Minibinder mutations against a Nocardia DUF222 domain-containing protein

The target is a DUF222 domain-containing protein from Nocardia, or possibly one domain of it.

Target sequence: MEQARVAAERSLRVALEVLDRRRAVSQLDALADSSTVAAVRTLVRADLVPSRELGAAVLAVVHIVMVDERSAEICARYLRGSRRLALAARIERCGPRGWRLTALRIS

Starting binder sequence: DLEELVENVNDDDEEQLKKVHKYAAKIRRRIFRGQRRAKRAIRRGRRRRARRYARRIRRIKRKVRRVVRKLAGKGKELVRWMFDNILEL

In silico complex, binder last:
């Protein structure tokens, strides 16, 4: 649980910063699987990230439930200015190096 | 019952969110186990068993999809996305 929570919080912060174009998409390569990185890249390139005009995304409450020792489901809130927004994600342990995002849905 | 559980959940109540989130994780575990069992059955040439697992998974996903649709537009974004992620399995 605690290792997954630390990894989830770091990975989600990086993902939100990438969605805001405050970090390069390549910085997700070690934190997410290839399909998740591709989905984020598409959102950034096509300017499809919702509510960016409201301000930078700041991760807030993170709820994590372990599915098994190698997988967790995540639901979290993030803020853009005064707007409360939500995301859902999945994180999975991929080999000895640690956890990677394998799904991300934002609003 | 899943529909009753999510119908009255308060998205801002952390205790209720934890309860619903635990239930969503149980559903994900059932789907993962069913998928692994179906793959194993295929490798062993047991096509009827594999179809039984696939039917169970589809039935579970249909129930989840119904819940996701019921939550649309009701301001329960975190709960909706907990279950919506399951549909991508």
């Amino acid at each position: 649980m605690e290792q997954a929570r630390v990894a989830a919080e770091r990975s989600l912060r990086v993902a939100l910063e990438v969605l805001d174009r405050r970090r390069a998409v390549s910085q997700l390569d070690a934190l997410a699987d290839s399909s998740t990185v591709a989905a984020v890249r598409t959102l950034v390139r096509a300017d499809l990230v919702p509510s960016r005009e409201l301000g930078a995304a700041v991760l807030a409450v993170v709820h994590i439930v372990m599915v098994d020792e190698r997988s967790a489901e995540i639901c979290a809130r993030y803020l853009r200015g005064s707007r409360r927004l939500a995301l859902a994600a999945r994180i999975e342990r991929c080999g000895p190096r640690g956890w990677r995002l394998t799904a991300l849905r934002i609003s | 019952d899943l529909e009753e559980l999510v119908e009255n959940v308060n998205d801002d109540d952390e205790e209720q969110l934890k309860k619903v989130h635990k239930y969503a994780a149980k559903i994900r575990r059932r789907i993962f186990r069913g998928q692994r069992r179906a793959k194993r059955a295929i490798r062993r040439g047991r096509r009827r068993r594999a179809r039984r697992y696939a039917r169970r998974i589809r039935r579970i996903k249909r129930k989840v999809r119904r819940v996701v649709r019921k939550l649309a537009g009701k301001g329960k974004e975190l709960v909706r996305w907990m279950f919506d992620n399951i549909l991508e399995l």

Every structure and binding outcome here is computed, not measured.

1. D11E is expected to help. In the starting design, D11 lies in a binder loop and hydrogen-bonds through its backbone to target R77. E11 makes a salt bridge with that arginine instead, probably because its extra methylene brings the carboxylate within reach. The mutation is carried forward.

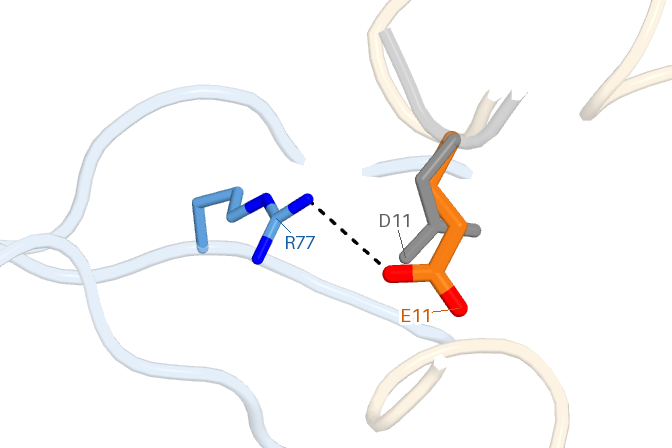
D11E beside target R77, with the old side chain in gray, the new one in orange and the target in blue. These views use one predicted model apiece and draw its polar contacts as dashes; the text counts only contacts that most of the models share.

2. L17V, in binder helix 2, gives a poorer predicted binder than the best design so far. Leucine and valine both rest against target H63, so the contacts alone do not explain the loss. The shorter, beta-branched valine may fill the space less well or suit the helix less. L17 stays.

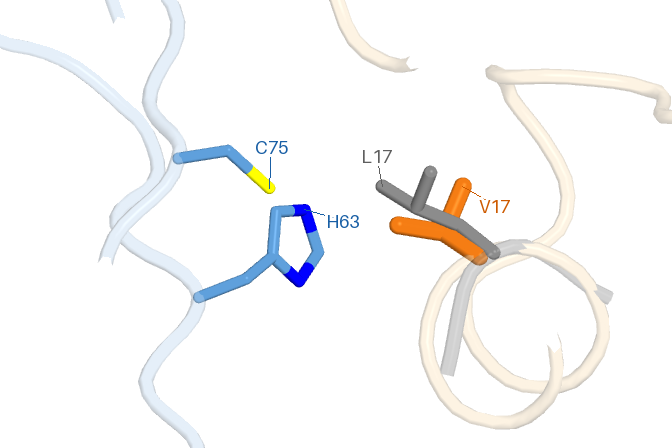
L17V with target H63 and C75.

3. N85Y, in binder helix 4, is expected to hurt. N85 touches target A88 and hydrogen-bonds to the backbone of target A89, while its own backbone bonds to target R90. Tyrosine only leans on R90. Binder H21 and D84 also lose polar contacts, suggesting that the ring disturbs the fit beyond its own site. N85 stays.

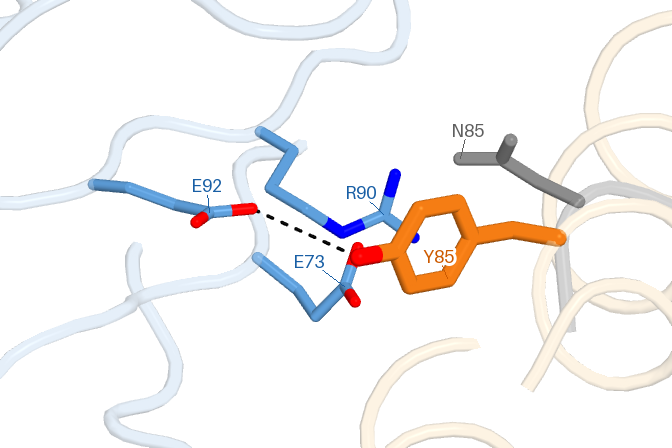
N85Y with target E73, R90 and E92, the old binder overlaid on the new pose.

4. L17N makes a much poorer predicted binder and is dropped. Leucine lies against target H63, but the mutant cannot be placed reliably on the target, so its contacts are unknown. Together with L17V, this suggests that the position needs a sizeable nonpolar side chain and tolerates a polar amide especially badly.

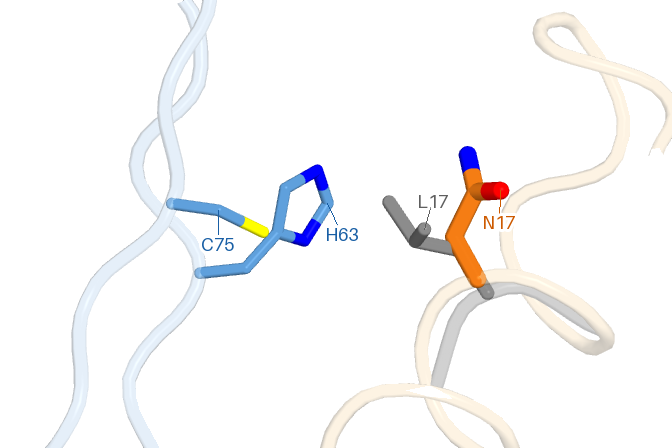
L17N overlaid on the earlier design's pose, with target H63 and C75.

5. E14K is expected to hurt badly. E14, in binder helix 2, only grazes target H63, which does little to explain why the mutant has no dependable binding mode. One possibility is electrostatic: the charge reversal lies near binder E11 and D12, which pair with target arginines. E14 is retained.

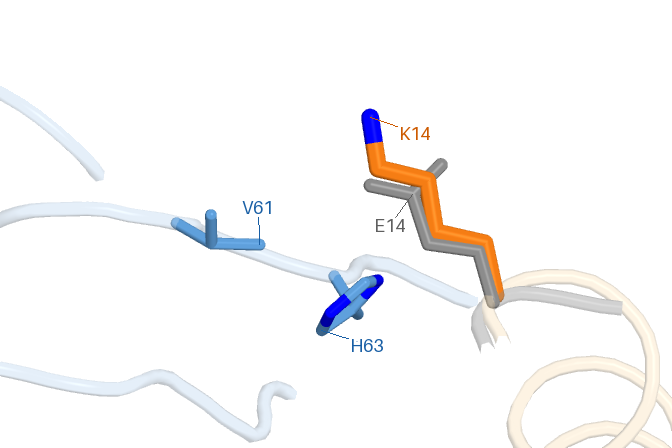
E14K with target V61 and H63.

6. With R28Y, the design is a far poorer predicted binder. From binder helix 2, R28 lies along target V67 and E73, hydrogen-bonds to S71 and forms salt bridges with E73 and E92, although it also sits near the target's positive R90. The mutant's placement is uncertain. A rigid ring may not fit where a flexible arginine does, and the mutation is dropped.

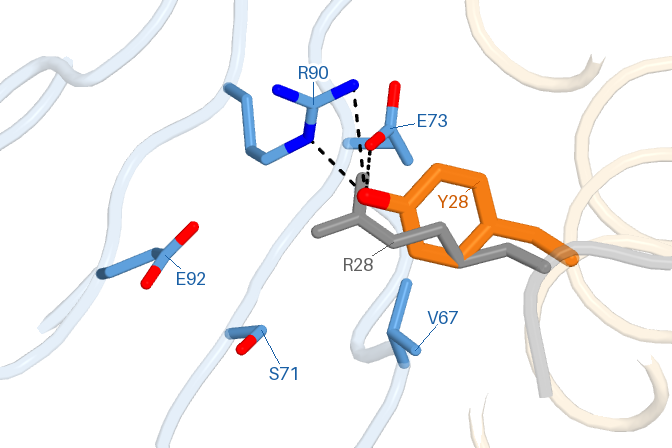
R28Y among target V67, S71, E73, R90 and E92.

7. H21A is expected to hurt severely. H21, in binder helix 2, spans the target's strands, touching H63, I64, V65, I74 and C75 and hydrogen-bonding to the backbone of E73. The alanine mutant yields no trustworthy complex. A methyl group can supply neither the ring's surface nor its hydrogen bond, so H21 appears to be an anchor, and it is kept.

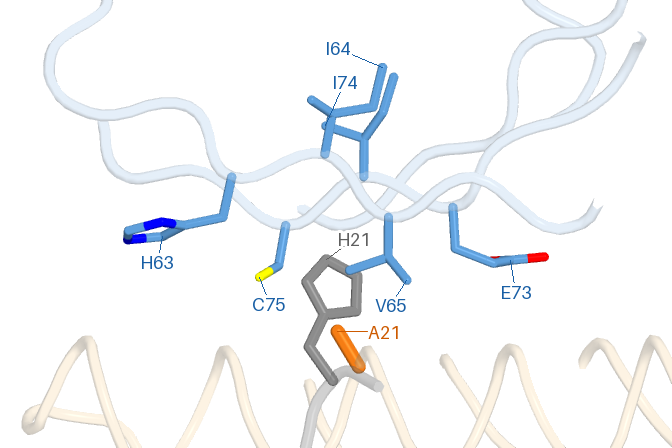
H21A with target H63 to V65 and E73 to C75.

8. R28E is a poorer predicted binder than the best design so far. Glutamate still touches target V67 and E73, but it gives up arginine's salt bridges and hydrogen bond and puts a negative charge beside E73. That cost probably outweighs the contacts gained elsewhere, such as binder F32 against target V67. The mutation is set aside.

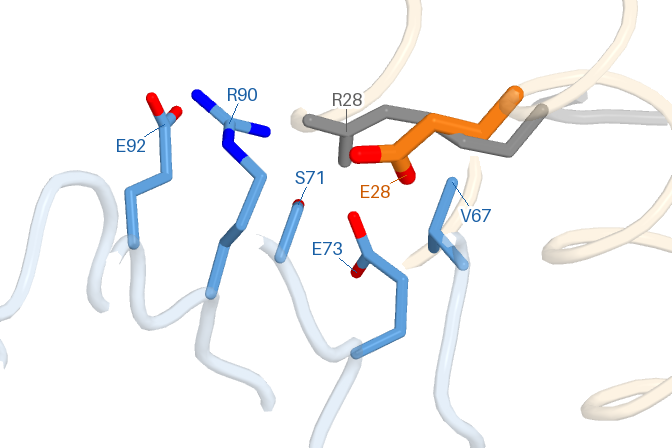
R28E among target V67, S71, E73, R90 and E92.

9. N85W is expected to hurt. Tryptophan spreads over target E73, A88, A89 and R105, but the position's hydrogen bonds to A89 and R90 disappear. Binder E11 also trades its salt bridge with target R77 for a backbone hydrogen bond. As with tyrosine, a large ring seems to shift the binder, and N85 remains.

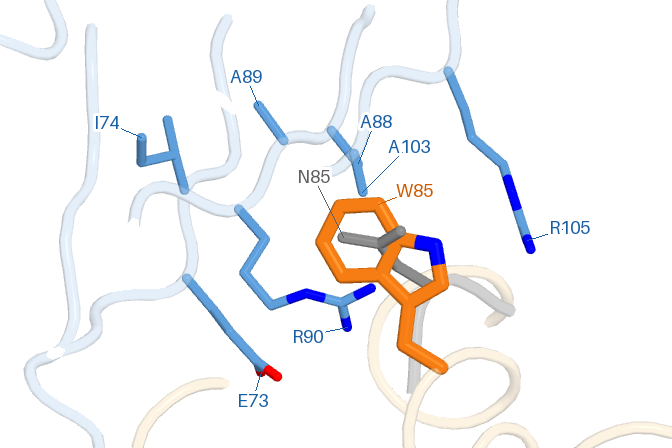
N85W with nearby target residues, including E73, A88, A89, R90 and R105.

10. L78F, in binder helix 4, yields a poorer predicted binder. Both side chains meet target C75, A76, R77 and A86, so the ring finds no new partner. Although binder E14 gains a hydrogen bond to target H63, the salt bridges from binder E11 to target R77 and from binder D84 to target R105 are lost. The extra bulk may displace the helix, and L78 stays.

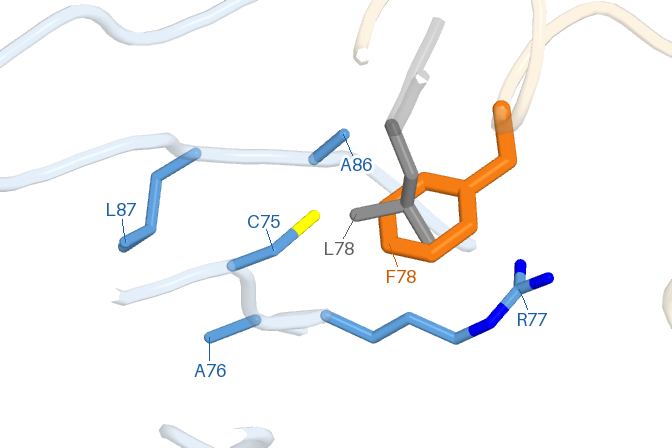
L78F with target C75, A76, R77, A86 and L87.

11. M82V is expected to hurt greatly. M82 extends from binder helix 4 to target C75, whereas no reliable complex emerges with valine. Methionine's long, flexible side chain may bridge a gap that valine cannot, or it may support the binder's own fold. M82 is retained.

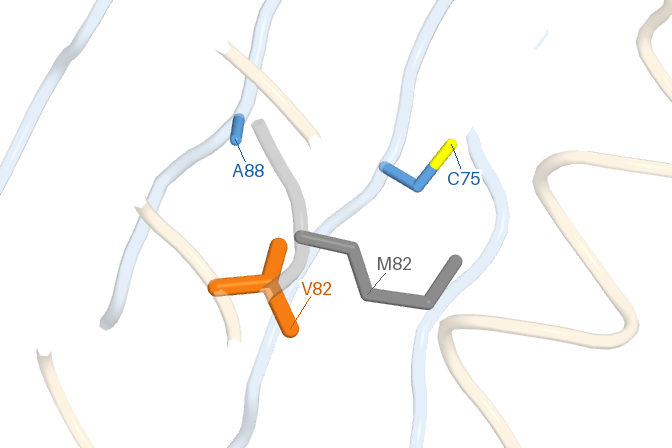
M82V with target C75 and A88.

12. D12N is a much poorer predicted binder. D12, in the same binder loop as E11, forms a salt bridge with target R84, while N12 merely brushes target R77 and R84. Because the two side chains have nearly the same shape, the missing negative charge is the likely cause. D12 stays.

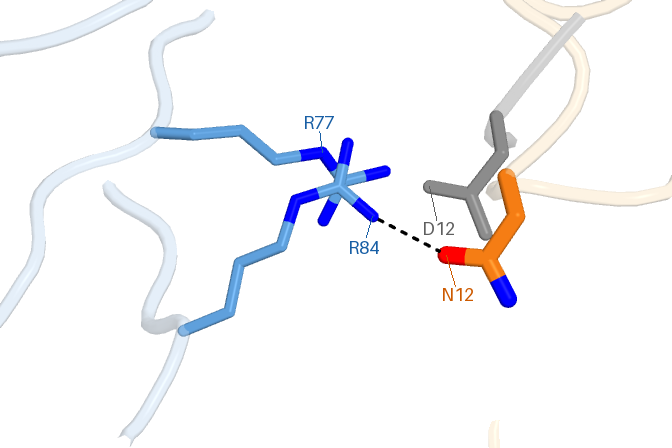
D12N with target R77 and R84.

13. W81L, in binder helix 4, is expected to help greatly. Tryptophan lies against target A86, R105, I106 and S107, and leucine keeps these neighbors except R105 while adding L87. Binder N85 gains a hydrogen bond to the backbone of target A88, though binder D84 now touches target R105 without a salt bridge. The smaller side chain plausibly lets the helix settle better on the strands. W81L joins D11E in the best design so far.

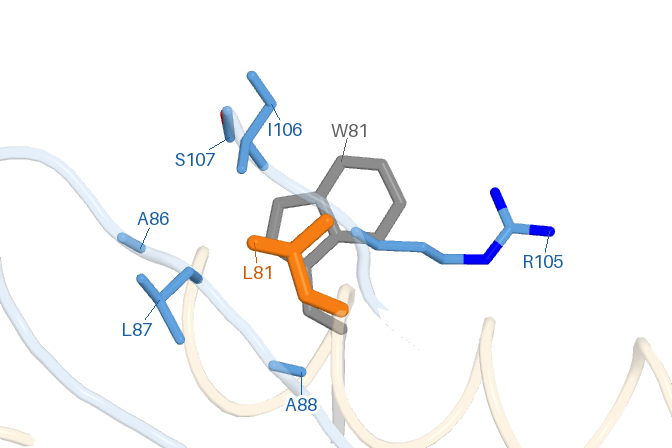
W81L with target A86 to A88 and R105 to S107.

14. N85L leaves predicted binding about the same. In the best design so far, N85 hydrogen-bonds to target R105 and the backbone of target A88. Leucine replaces those bonds with nonpolar contact against A88, A89 and R105, and keeps the bond from its own backbone to target R90. Binder D12 and D84 gain salt bridges, so gains and losses seem to cancel. The mutation is not adopted.

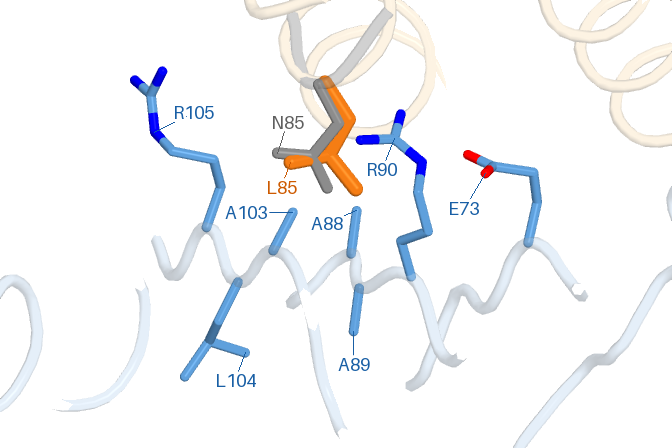
N85L with nearby target residues, including A88, A89, R90 and R105.

15. N85W, now alongside L81, is expected to hurt. The ring covers target A88, A89, A103 and R105 but makes none of asparagine's hydrogen bonds. Binder H21 also loses contact with target H63 and I64 and its bond to the E73 backbone. Since leucine is tolerated here, bulk is a likelier cause than lost polarity alone. N85 stays.

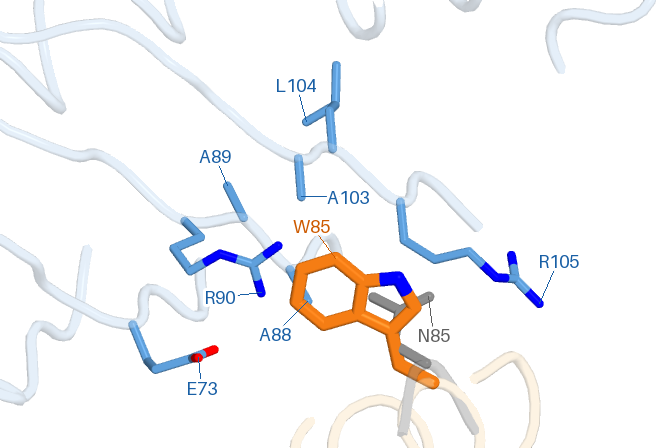
N85W with target residues including A88, A89, A103 and R105, the old binder overlaid on the new pose.

16. R28A gives a better predicted binder. In the best design so far, R28 no longer has its earlier salt bridges and simply lies against target V67 and the like-charged R90. Alanine touches target V67 and E73, while binder A25 and F32 gain contact with target V65 and V67, respectively. A small neutral side chain probably relieves repulsion without tyrosine's bulk or glutamate's opposing effect on E73. R28A is carried forward.

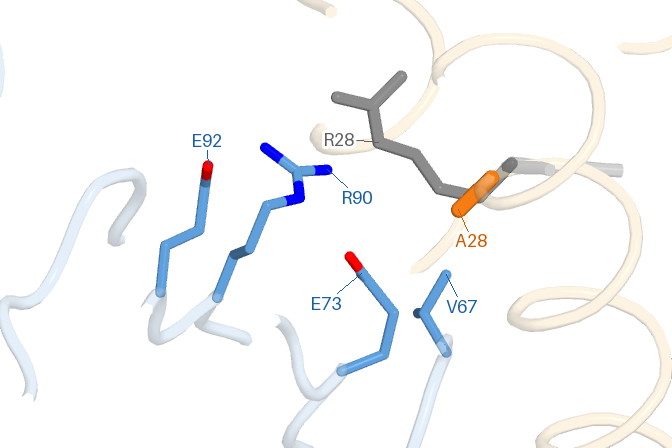
R28A with target V67, E73, R90 and E92.

17. Q35I is expected to make little difference. Neither side chain at this position in binder helix 2 keeps a lasting contact with the target, which probably explains the indifference. Binder F32 picks up contact with target R90 to no evident benefit, and Q35 stays.

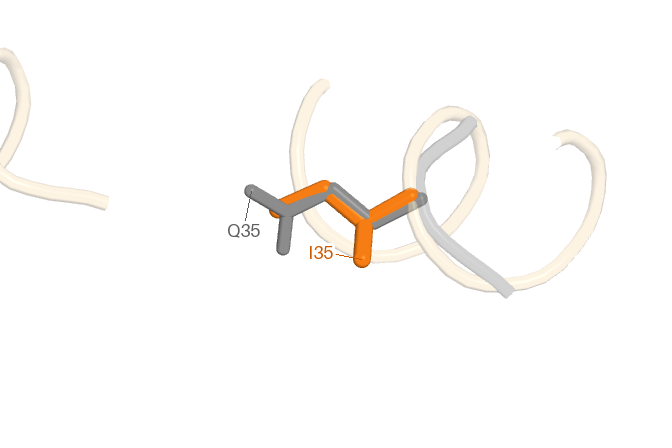
Q35I, with no target residue near enough to draw.

18. With L81I, predicted binding is essentially unchanged. Isoleucine keeps leucine's contacts with target A86, L87, R105, I106 and S107 and adds A88. Elsewhere, binder helix 4 gains some contacts while helix 2 loses some. The site appears to accept either aliphatic shape, and L81 is retained.

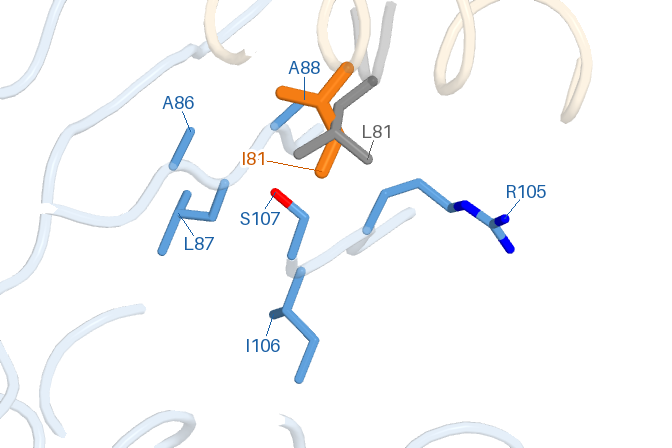
L81I with target A86 to A88 and R105 to S107.

The best design overall carries D11E, R28A and W81L. It is a far better predicted binder than the starting design, and its interface is modelled with confidence.

Final binder sequence: DLEELVENVNEDDEEQLKKVHKYAAKIARRIFRGQRRAKRAIRRGRRRRARRYARRIRRIKRKVRRVVRKLAGKGKELVRLMFDNILEL

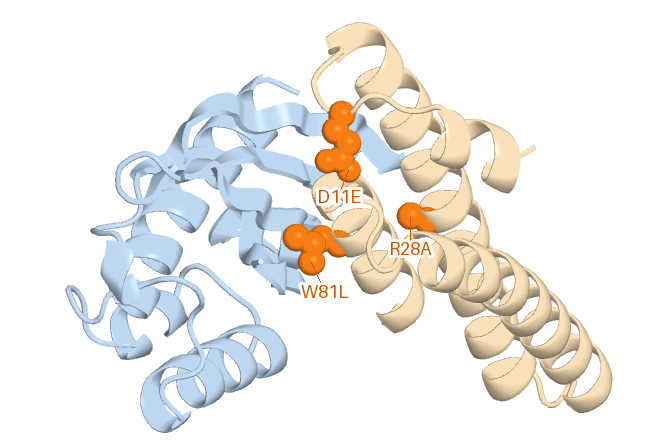
The final complex, with the target in pale blue, the binder in pale orange and the side chains changed by D11E, R28A and W81L as orange spheres.

The predictions favor a binder that lays two helices across the target's strands and offers an acidic loop to target R77 and R84. In that loop, glutamate is preferred to aspartate at position 11, and position 12 appears to need its negative charge. Lysine at nearby binder position 14 is strongly disfavored.

On binder helix 2, the models favor keeping H21, with its broad contact and its hydrogen bond to the backbone of target E73, and a leucine at position 17 against target H63 and C75. Position 28 faces mixed charges on target E73, R90 and E92. Alanine does best there, at least with L81 present, while glutamate and especially tyrosine fare worse than arginine.

On binder helix 4, the predictions favor medium-sized nonpolar side chains: leucine at 78, leucine or isoleucine at 81, and methionine over the shorter valine at 82. Position 85 accepts hydrogen-bonding asparagine or similarly sized leucine. Aromatic bulk is the thing to avoid along this helix, since at 78, 81 and 85 it makes a poorer predicted binder than a smaller side chain does.